# Fitting a nanobody to a helix and loop of an SCP domain

How does a binder grip a surface that offers mostly small side chains? Our target, an SCP domain-containing protein, presents a helix and an adjoining loop where alanine, leucine and proline mingle with serine, threonine and exposed backbone. A nanobody must cover the nonpolar patches without stranding polar groups that were content in water. Every structure and binding outcome here comes from computation, and none from experiment.

The target sequence is MKMLRAIAVAVLSSACLGAAQPPSATGDFGAQTLALINSYRTSRGLAPLAANGTLKALARQHSQYQATRRHMSHDGFRHRSAQAKAAGLSIVCSENVGSGHLTPQQLFSGWRRSPGHNTNLLRPNLRYAGVSVVAGYSTFFACQ

The starting nanobody is EVQLVESGGGLVQAGGSLRLSCVASGIGASLGNAAWYRQPPGNERDWVATIAKRKLFYADSVKGRFTVSRDNAKNTLYLQMNSLEPEDTATYYCWDYGRFIWGQGTLVTVSS

Predicted complex (target, then binder):
């Protein structure tokens, strides 16, 4: 899936606030995606993943790298895992990447439908995760 | 349309307790597998506790202090929060796994 999909930046006009809602996870595509992943994991009897600031920062850096290169990759996975270990987490980590998804639901569905990505969502011993999307490029990075 | 409505938040001193409720209402409302999340000021929403079928899951930061429970007859999810710490200050949200919807949130402030 290419970066040629239009990324619609919705400029919210306050001209009509009649549809104003309590903020959902405002501006946090990754947190909403992780909530969907946790619903899925729980449906399979697996523990939900807690958010972790270090893992989210690593996921963001990798999503930025992918966006700059306009290319999905797992480049640097070993270094990200070593950084997780240095921050007190396990070095045993899993990673999904993606591109061109406009909503958390689309991103989650894309990973669920892909056998290799689905396996990573359902690894039983993961405890912590971070999800980040930059310019349409996404990273799920989760560790024991 | 189903809505989740949280209540029971407030200001409490460190060491205190609160009990949060989340009621599912609307046409065809039922509360099945569900979770509590919280959003500390300036931070992302993060998982706290889950009740799914007969399994309970707790985030490490709340184990031993928080208890999630459910009353199916009232379509209500509860979070009993004991030994509250200032780090527990957040807006608490209910999440319905079957419908992928959030409640409006209830604010908990723990003063030191």
């Amino acid at each position: 899936m290419k970066m040629l999909r239009a990324i619609a930046v919705a400029v919210l006009s306050s001209a009509c606030l009649g549809a104003a809602q309590p903020p959902s996870a405002t501006g946090d595509f990754g947190a909403q995606t992780l909530a969907l992943i946790n619903s899925y994991r729980t449906s399979r009897g697996l523990a939900p993943l807690a958010a972790n600031g270090t893992l989210k920062a690593l996921a963001r850096q990798h999503s930025q790298y992918q966006a700059t290169r306009r290319h999905m990759s797992h480049d640097g996975f070993r270094h990200r895992s070593a950084q997780a270990k240095a921050a007190g987490l396990s070095i045993v980590c899993s990673e999904n990447v993606g591109s061109g998804h406009l909503t958390p639901q689309q991103l989650f569905s894309g990973w669920r439908r892909s056998p290799g990505h689905n396996t990573n969502l359902l690894r039983p011993n993961l405890r912590y995760a971070g999800v980040s999307v930059v310019a349409g490029y996404s990273t799920f990075f989760a560790c024991q | 349309e189903v809505q989740l409505v949280e209540s029971g938040g407030g200001l409490v001193q460190a060491g205190g307790s609160l009990r949060l409720s989340c009621v599912a209402s609307g046409i065809g409302a039922s509360l099945g597998n569900a979770a509590w999340y919280r959003q500390p000021p300036g931070n992302e929403r993060d998982w706290v506790a889950t009740i799914a079928k007969r399994k309970l899951f707790y985030a490490d930061s709340v184990k031993g202090r928080f208890t999630v429970s459910r009353d199916n007859a009232k379509n209500t999810l509860y979070l009993q929060m004991n030994s509250l710490e200032p780090e527990d200050t957040a807006t608490y949200y209910c999440w319905d796994y079957g419908r992928f919807i959030w409640g409006q949130g209830t604010l908990v402030t723990v003063s030191s």

Residues are numbered sequentially along each chain, not by an antibody scheme. At the outset, the binder's CDR3 lies against the target helix around Leu36 and Ser39, and its CDR2 meets the loop from Gly45 to Pro48. Each round makes a mutation in the parent, meaning the best design so far.

## CDR3 and the helix

What happens when W95D puts an aspartate into CDR3? The variant is a far poorer predicted binder. In the parent, Trp95 rests against the target's Ala35 and Leu36 and hydrogen-bonds to Ser39, whereas with Asp95 no reliable complex emerges. A short, charged side chain is probably a bad substitute for a broad ring over this nonpolar patch, and Trp95 stays.

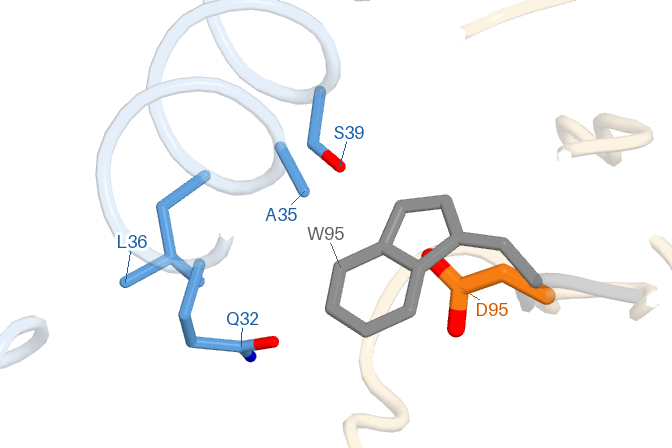
W95D, laid onto the parent's pose near Gln32, Ala35, Leu36 and Ser39, with the old side chain gray, the new one orange and target residues blue. Each close-up shows one of several predicted models, with close polar atoms joined by dashes; the text follows the consensus of the predictions, so the two can differ.

And if F100Y adds a hydroxyl to another CDR3 ring? Predicted affinity is much higher, and this design becomes the parent. Phe100 touches the target's Leu36 and Ser39, while Tyr100 keeps only Leu36, so the contacts do not explain the gain. Perhaps a ring with a polar edge suits a spot that is partly exposed to water.

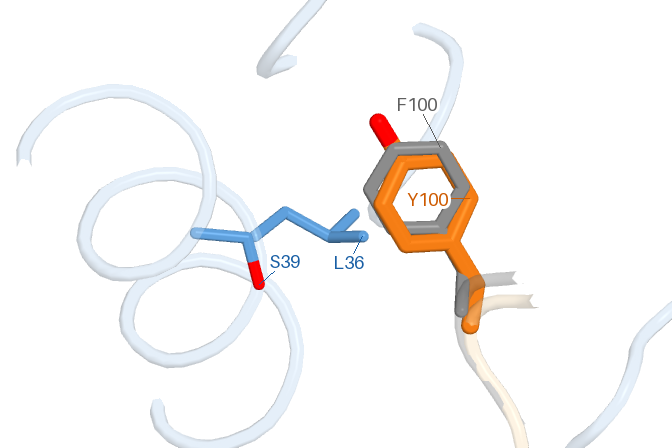
F100Y beside the target's Leu36 and Ser39.

## CDR2 and the loop

Can isoleucine stand in for phenylalanine in CDR2, as in F57I? The mutation is predicted to be very harmful. Phe57 lies across Leu46, Ala47 and Pro48 of the target loop, but the Ile57 variant finds no dependable docking position. Both residues are hydrophobic, which suggests that shape matters, since a branched chain cannot offer the same flat face.

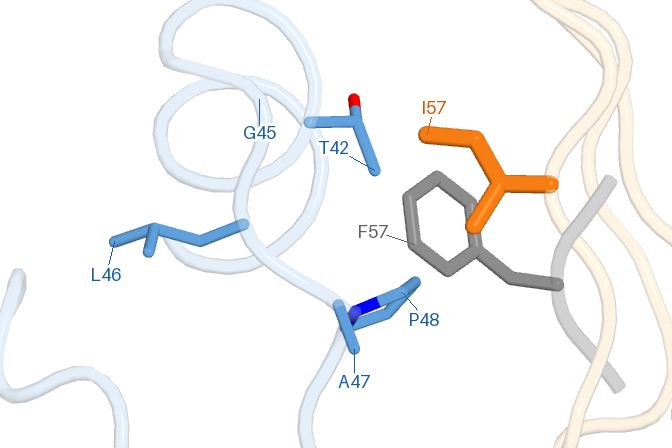
F57I with the target's Thr42 and the loop from Gly45 to Pro48.

What about F57Y, which keeps the ring and adds a hydroxyl? This is a much poorer predicted binder, so Phe57 remains. Tyr57 preserves the loop contacts and also reaches the target's Thr42, while elsewhere the binder's Glu44 loses touch with Ala31. Those changes hardly account for so large a drop. One possibility is that the hydroxyl gives up water without finding a hydrogen-bond partner.

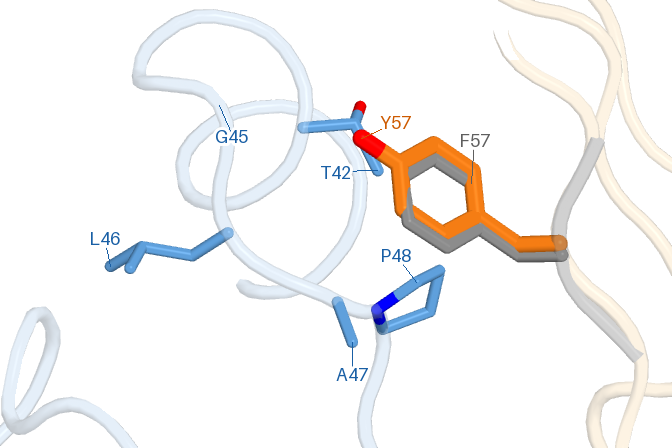
F57Y shown against target residues Thr42, Gly45, Leu46, Ala47 and Pro48.

Does it matter which positive residue sits nearby in CDR2, as K55R asks? The swap is predicted to be harmless but no real help, and the parent keeps its lysine. Lys55 only grazes the target's Gly45 in this parent, whereas Arg55 settles against it and hydrogen-bonds to its backbone. Such a bond may do little more than replace one that water already supplies.

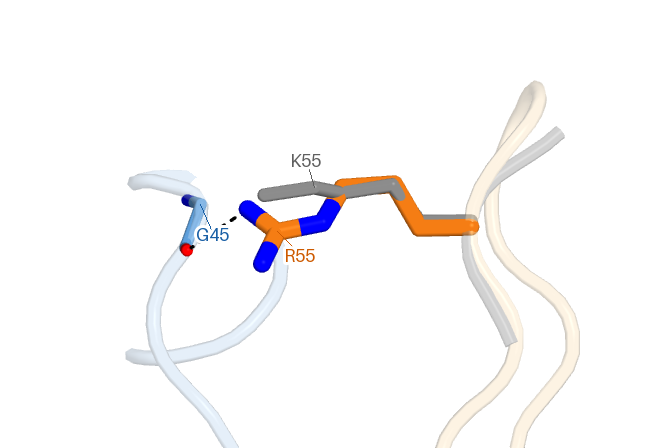
K55R next to Gly45 of the target.

## Along the helix face

How does the smaller polar side chain of Y100N fare in CDR3? Predicted affinity falls steeply, and the mutation is dropped. Tyr100 leans on the target's Leu36, but with Asn100 the complex cannot be placed with confidence. Polarity alone seems insufficient here, probably because the leucine needs a ring to cover it.

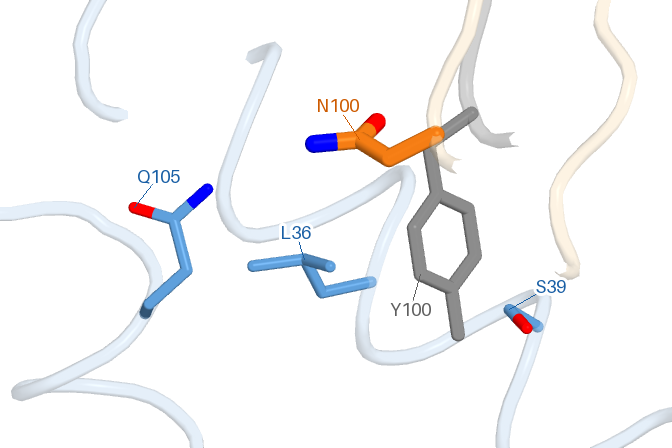
Y100N among target residues Leu36, Ser39 and Gln105.

What does Y97R do by bringing a long, positive side chain into CDR3? It makes a far poorer predicted binder and is set aside. Tyr97 contacts the target's Ser39 and Thr42 and hydrogen-bonds to the latter, while Arg97 holds only Ser39. The nanobody shifts, so that its Thr50 and Phe57 meet Thr42 and its Trp102 loses a hydrogen bond to Gln32. Arginine's length or charge may be hard to accommodate against this helix.

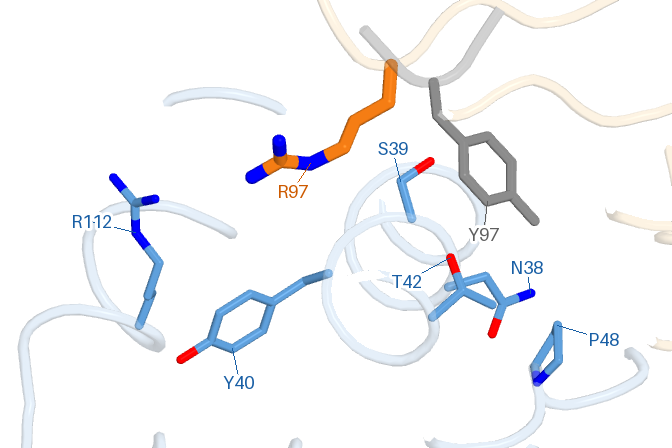
Y97R with the target's Asn38, Ser39, Tyr40, Thr42, Pro48 and Arg112.

## Across the loop

How is arginine received in CDR2, with F57R? The change is predicted to be severely harmful, and the parent stands. The packing of Phe57 on the target's Leu46, Ala47 and Pro48 gives way to a model with no trustworthy binding pose. This stretch offers no acidic partner, so burying a positive group here is likely to be costly.

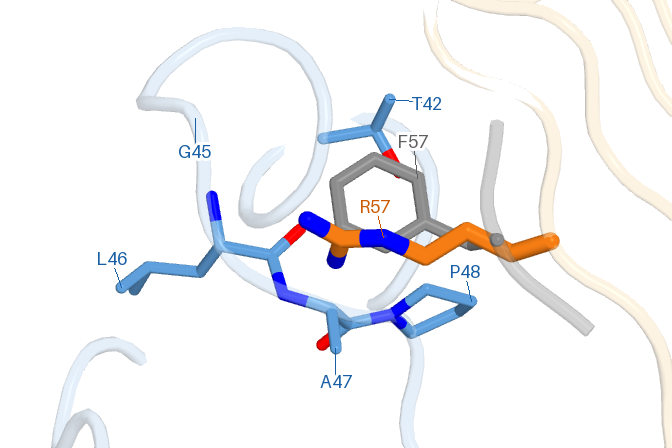
F57R beside Thr42 and Gly45 through Pro48 of the target.

Suppose K55P puts a proline into CDR2: what follows? Predicted affinity is far lower, and Lys55 is retained. The lysine makes only glancing contact with the target's Gly45, yet the proline variant has no convincing docked arrangement. Losing so faint a contact is unlikely to be the cause. Proline restricts the backbone and removes its amide hydrogen, which may distort the binder loop that also carries Phe57.

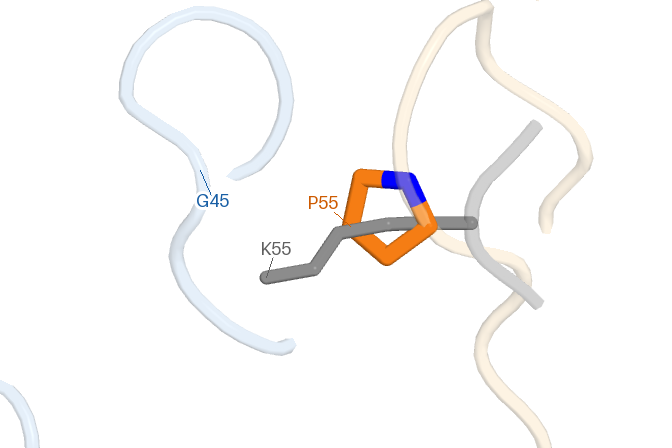
K55P near the target's Gly45.

What comes of a larger ring in CDR2, with F57W? The result is a better predicted binder, which takes over as the parent. Trp57 keeps the phenylalanine's contacts with the target's Leu46, Ala47 and Pro48 and extends to Thr42 and Gly45, although the binder's Tyr97 gives up its hydrogen bond to Thr42. Tyrosine reaches Thr42 too, so that contact alone is no explanation. The likelier advantage is a wide, largely nonpolar face that covers the loop without a projecting hydroxyl.

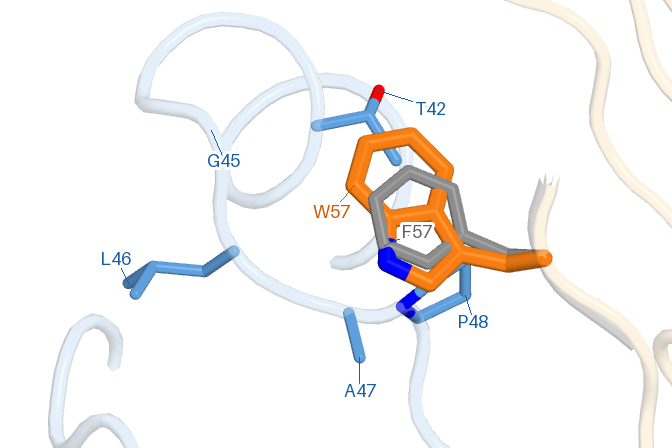
F57W alongside target residues Thr42, Gly45, Leu46, Ala47 and Pro48.

## The helix seen from CDR1 and CDR3

What does CDR1 contribute when it carries N33R? The mutation is predicted to be harmful and is not kept. Asn33 has no consistent contact with the target, whereas Arg33 hydrogen-bonds to Thr42 and the backbone of Ser39 and lies against Ser43. The added contacts do not explain the decline. Immobilizing a flexible, charged side chain and stripping away its water may cost more than they return.

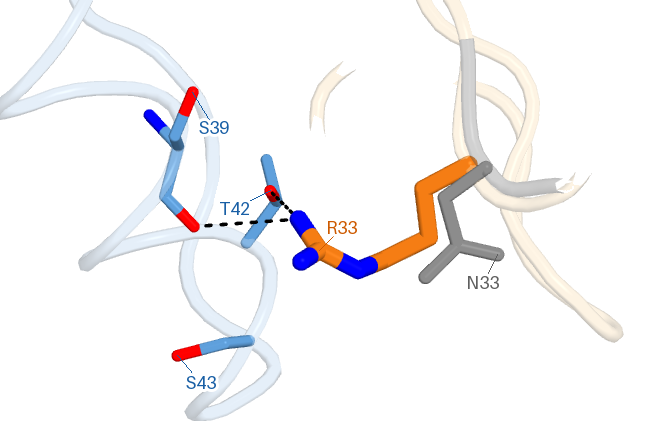
N33R with Ser39, Thr42 and Ser43 of the target.

How does a different polar ring compare in CDR3, with Y100H? Predicted affinity is essentially unchanged, so Tyr100 stays. His100 rests on the target's Leu36 just as the tyrosine does. With phenylalanine and asparagine both well behind tyrosine, the pattern suggests that this position benefits from a ring and some polarity together.

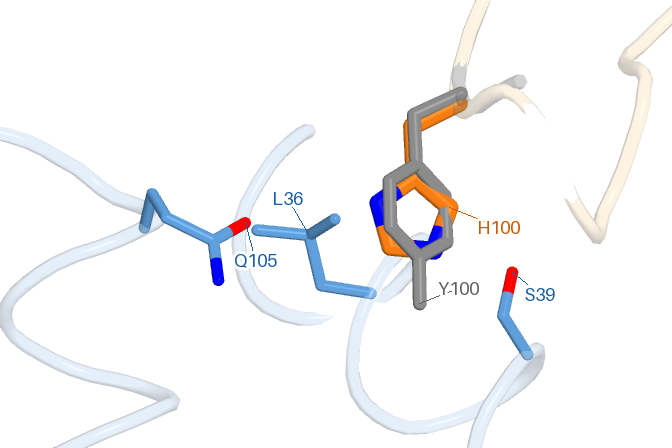
Y100H close to the target's Leu36, Ser39 and Gln105.

What if Y97D trades a CDR3 ring for a short acid? This is predicted to be helpful, and the variant becomes the new parent. Tyr97 now merely packs against the target's Ser39 and Thr42, while Asp97 hydrogen-bonds to both and still rests on Ser39. The binder's Tyr100 also gains contact with Ser39. A compact polar group plausibly fits these hydroxyls better and leaves its neighbors room to settle.

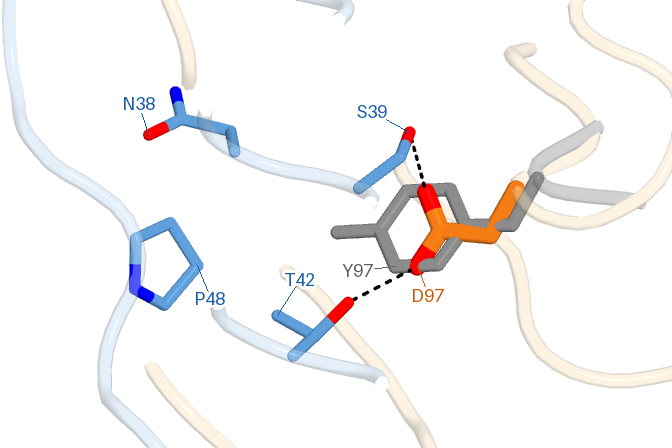
Y97D facing target residues Asn38, Ser39, Thr42 and Pro48.

How does a branched hydrophobic residue serve in CDR3, as in W95I? The variant is a poorer predicted binder, and the tryptophan is kept. Trp95 covers the target's Ala35 and Leu36 and hydrogen-bonds to Ser39, but Ile95 only brushes Ser39. As the pose shifts, the binder's Tyr100 leaves Ser39 for Ala35 and the backbone of Gln32, and its Trp102 loses the hydrogen bond to Gln32. Isoleucine, like aspartate, apparently lacks the reach to span this patch.

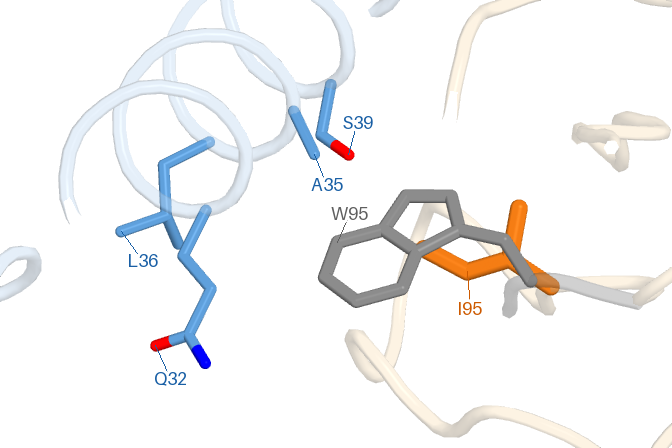
W95I against the target's Gln32, Ala35, Leu36 and Ser39.

What changes when D97T removes that CDR3 charge? It is about as good a predicted binder as the parent, which keeps Asp97. Thr97 still touches the target's Ser39 but lacks the aspartate's hydrogen bonds to Ser39 and Thr42. Neither those bonds nor the negative charge therefore seems essential. Small size may be what sets both residues apart from tyrosine and arginine.

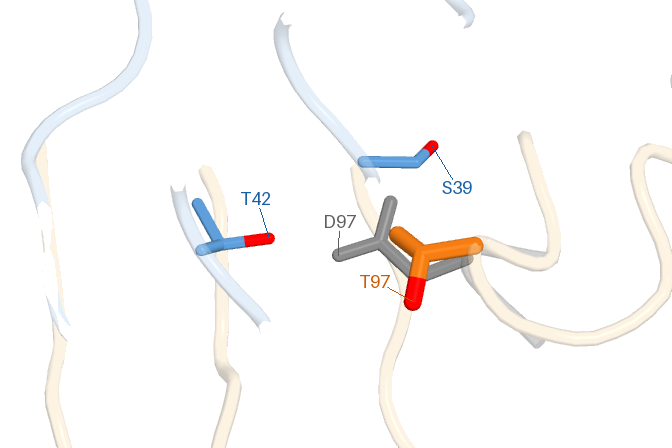
D97T beside Ser39 and Thr42 of the target.

## What the target asks of a binder

The best design combines F100Y, F57W and Y97D. It has a confidently modelled interface and a far higher predicted affinity than the starting nanobody.

Its sequence is EVQLVESGGGLVQAGGSLRLSCVASGIGASLGNAAWYRQPPGNERDWVATIAKRKLWYADSVKGRFTVSRDNAKNTLYLQMNSLEPEDTATYYCWDDGRYIWGQGTLVTVSS

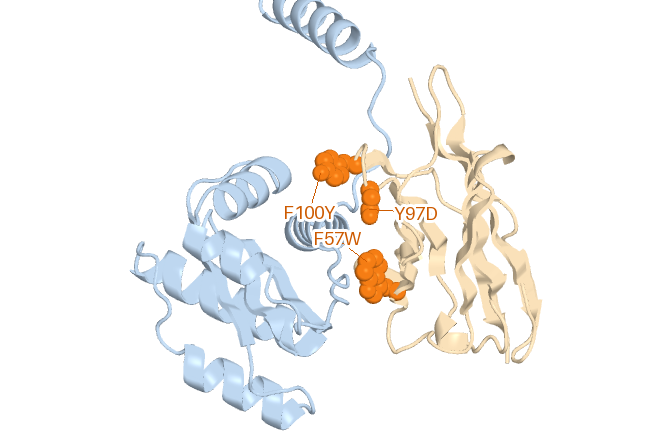
The whole final complex, with the target pale blue, the binder pale orange and the side chains that differ from the start as orange spheres.

The predictions favor two broad aromatic anchors on the binder: Trp95 on the helix at Ala35, Leu36 and Ser39, and Trp57 across the loop from Gly45 to Pro48. They also favor a polar ring, tyrosine or histidine, at position 100 over the target's Leu36, and a small polar residue, aspartate or threonine, at position 97 near Ser39. Lysine and arginine serve about equally at position 55.

Framework residues complete the modelled interface, though no round tests them. The binder's Tyr37 and Trp102 hydrogen-bond to the target's Asn38 and Gln32, and its Trp47 lies on Pro48 and Ala50. Its Glu44 and Asp60 form salt bridges with the target's Lys56 and Arg127.

The predictions discourage shrinking either anchor, removing the ring at 100, or placing tyrosine at 57, proline at 55, or arginine at 33, 57 or 97. On this surface they favor side chains of fitting size and shape over those that simply add hydrogen bonds.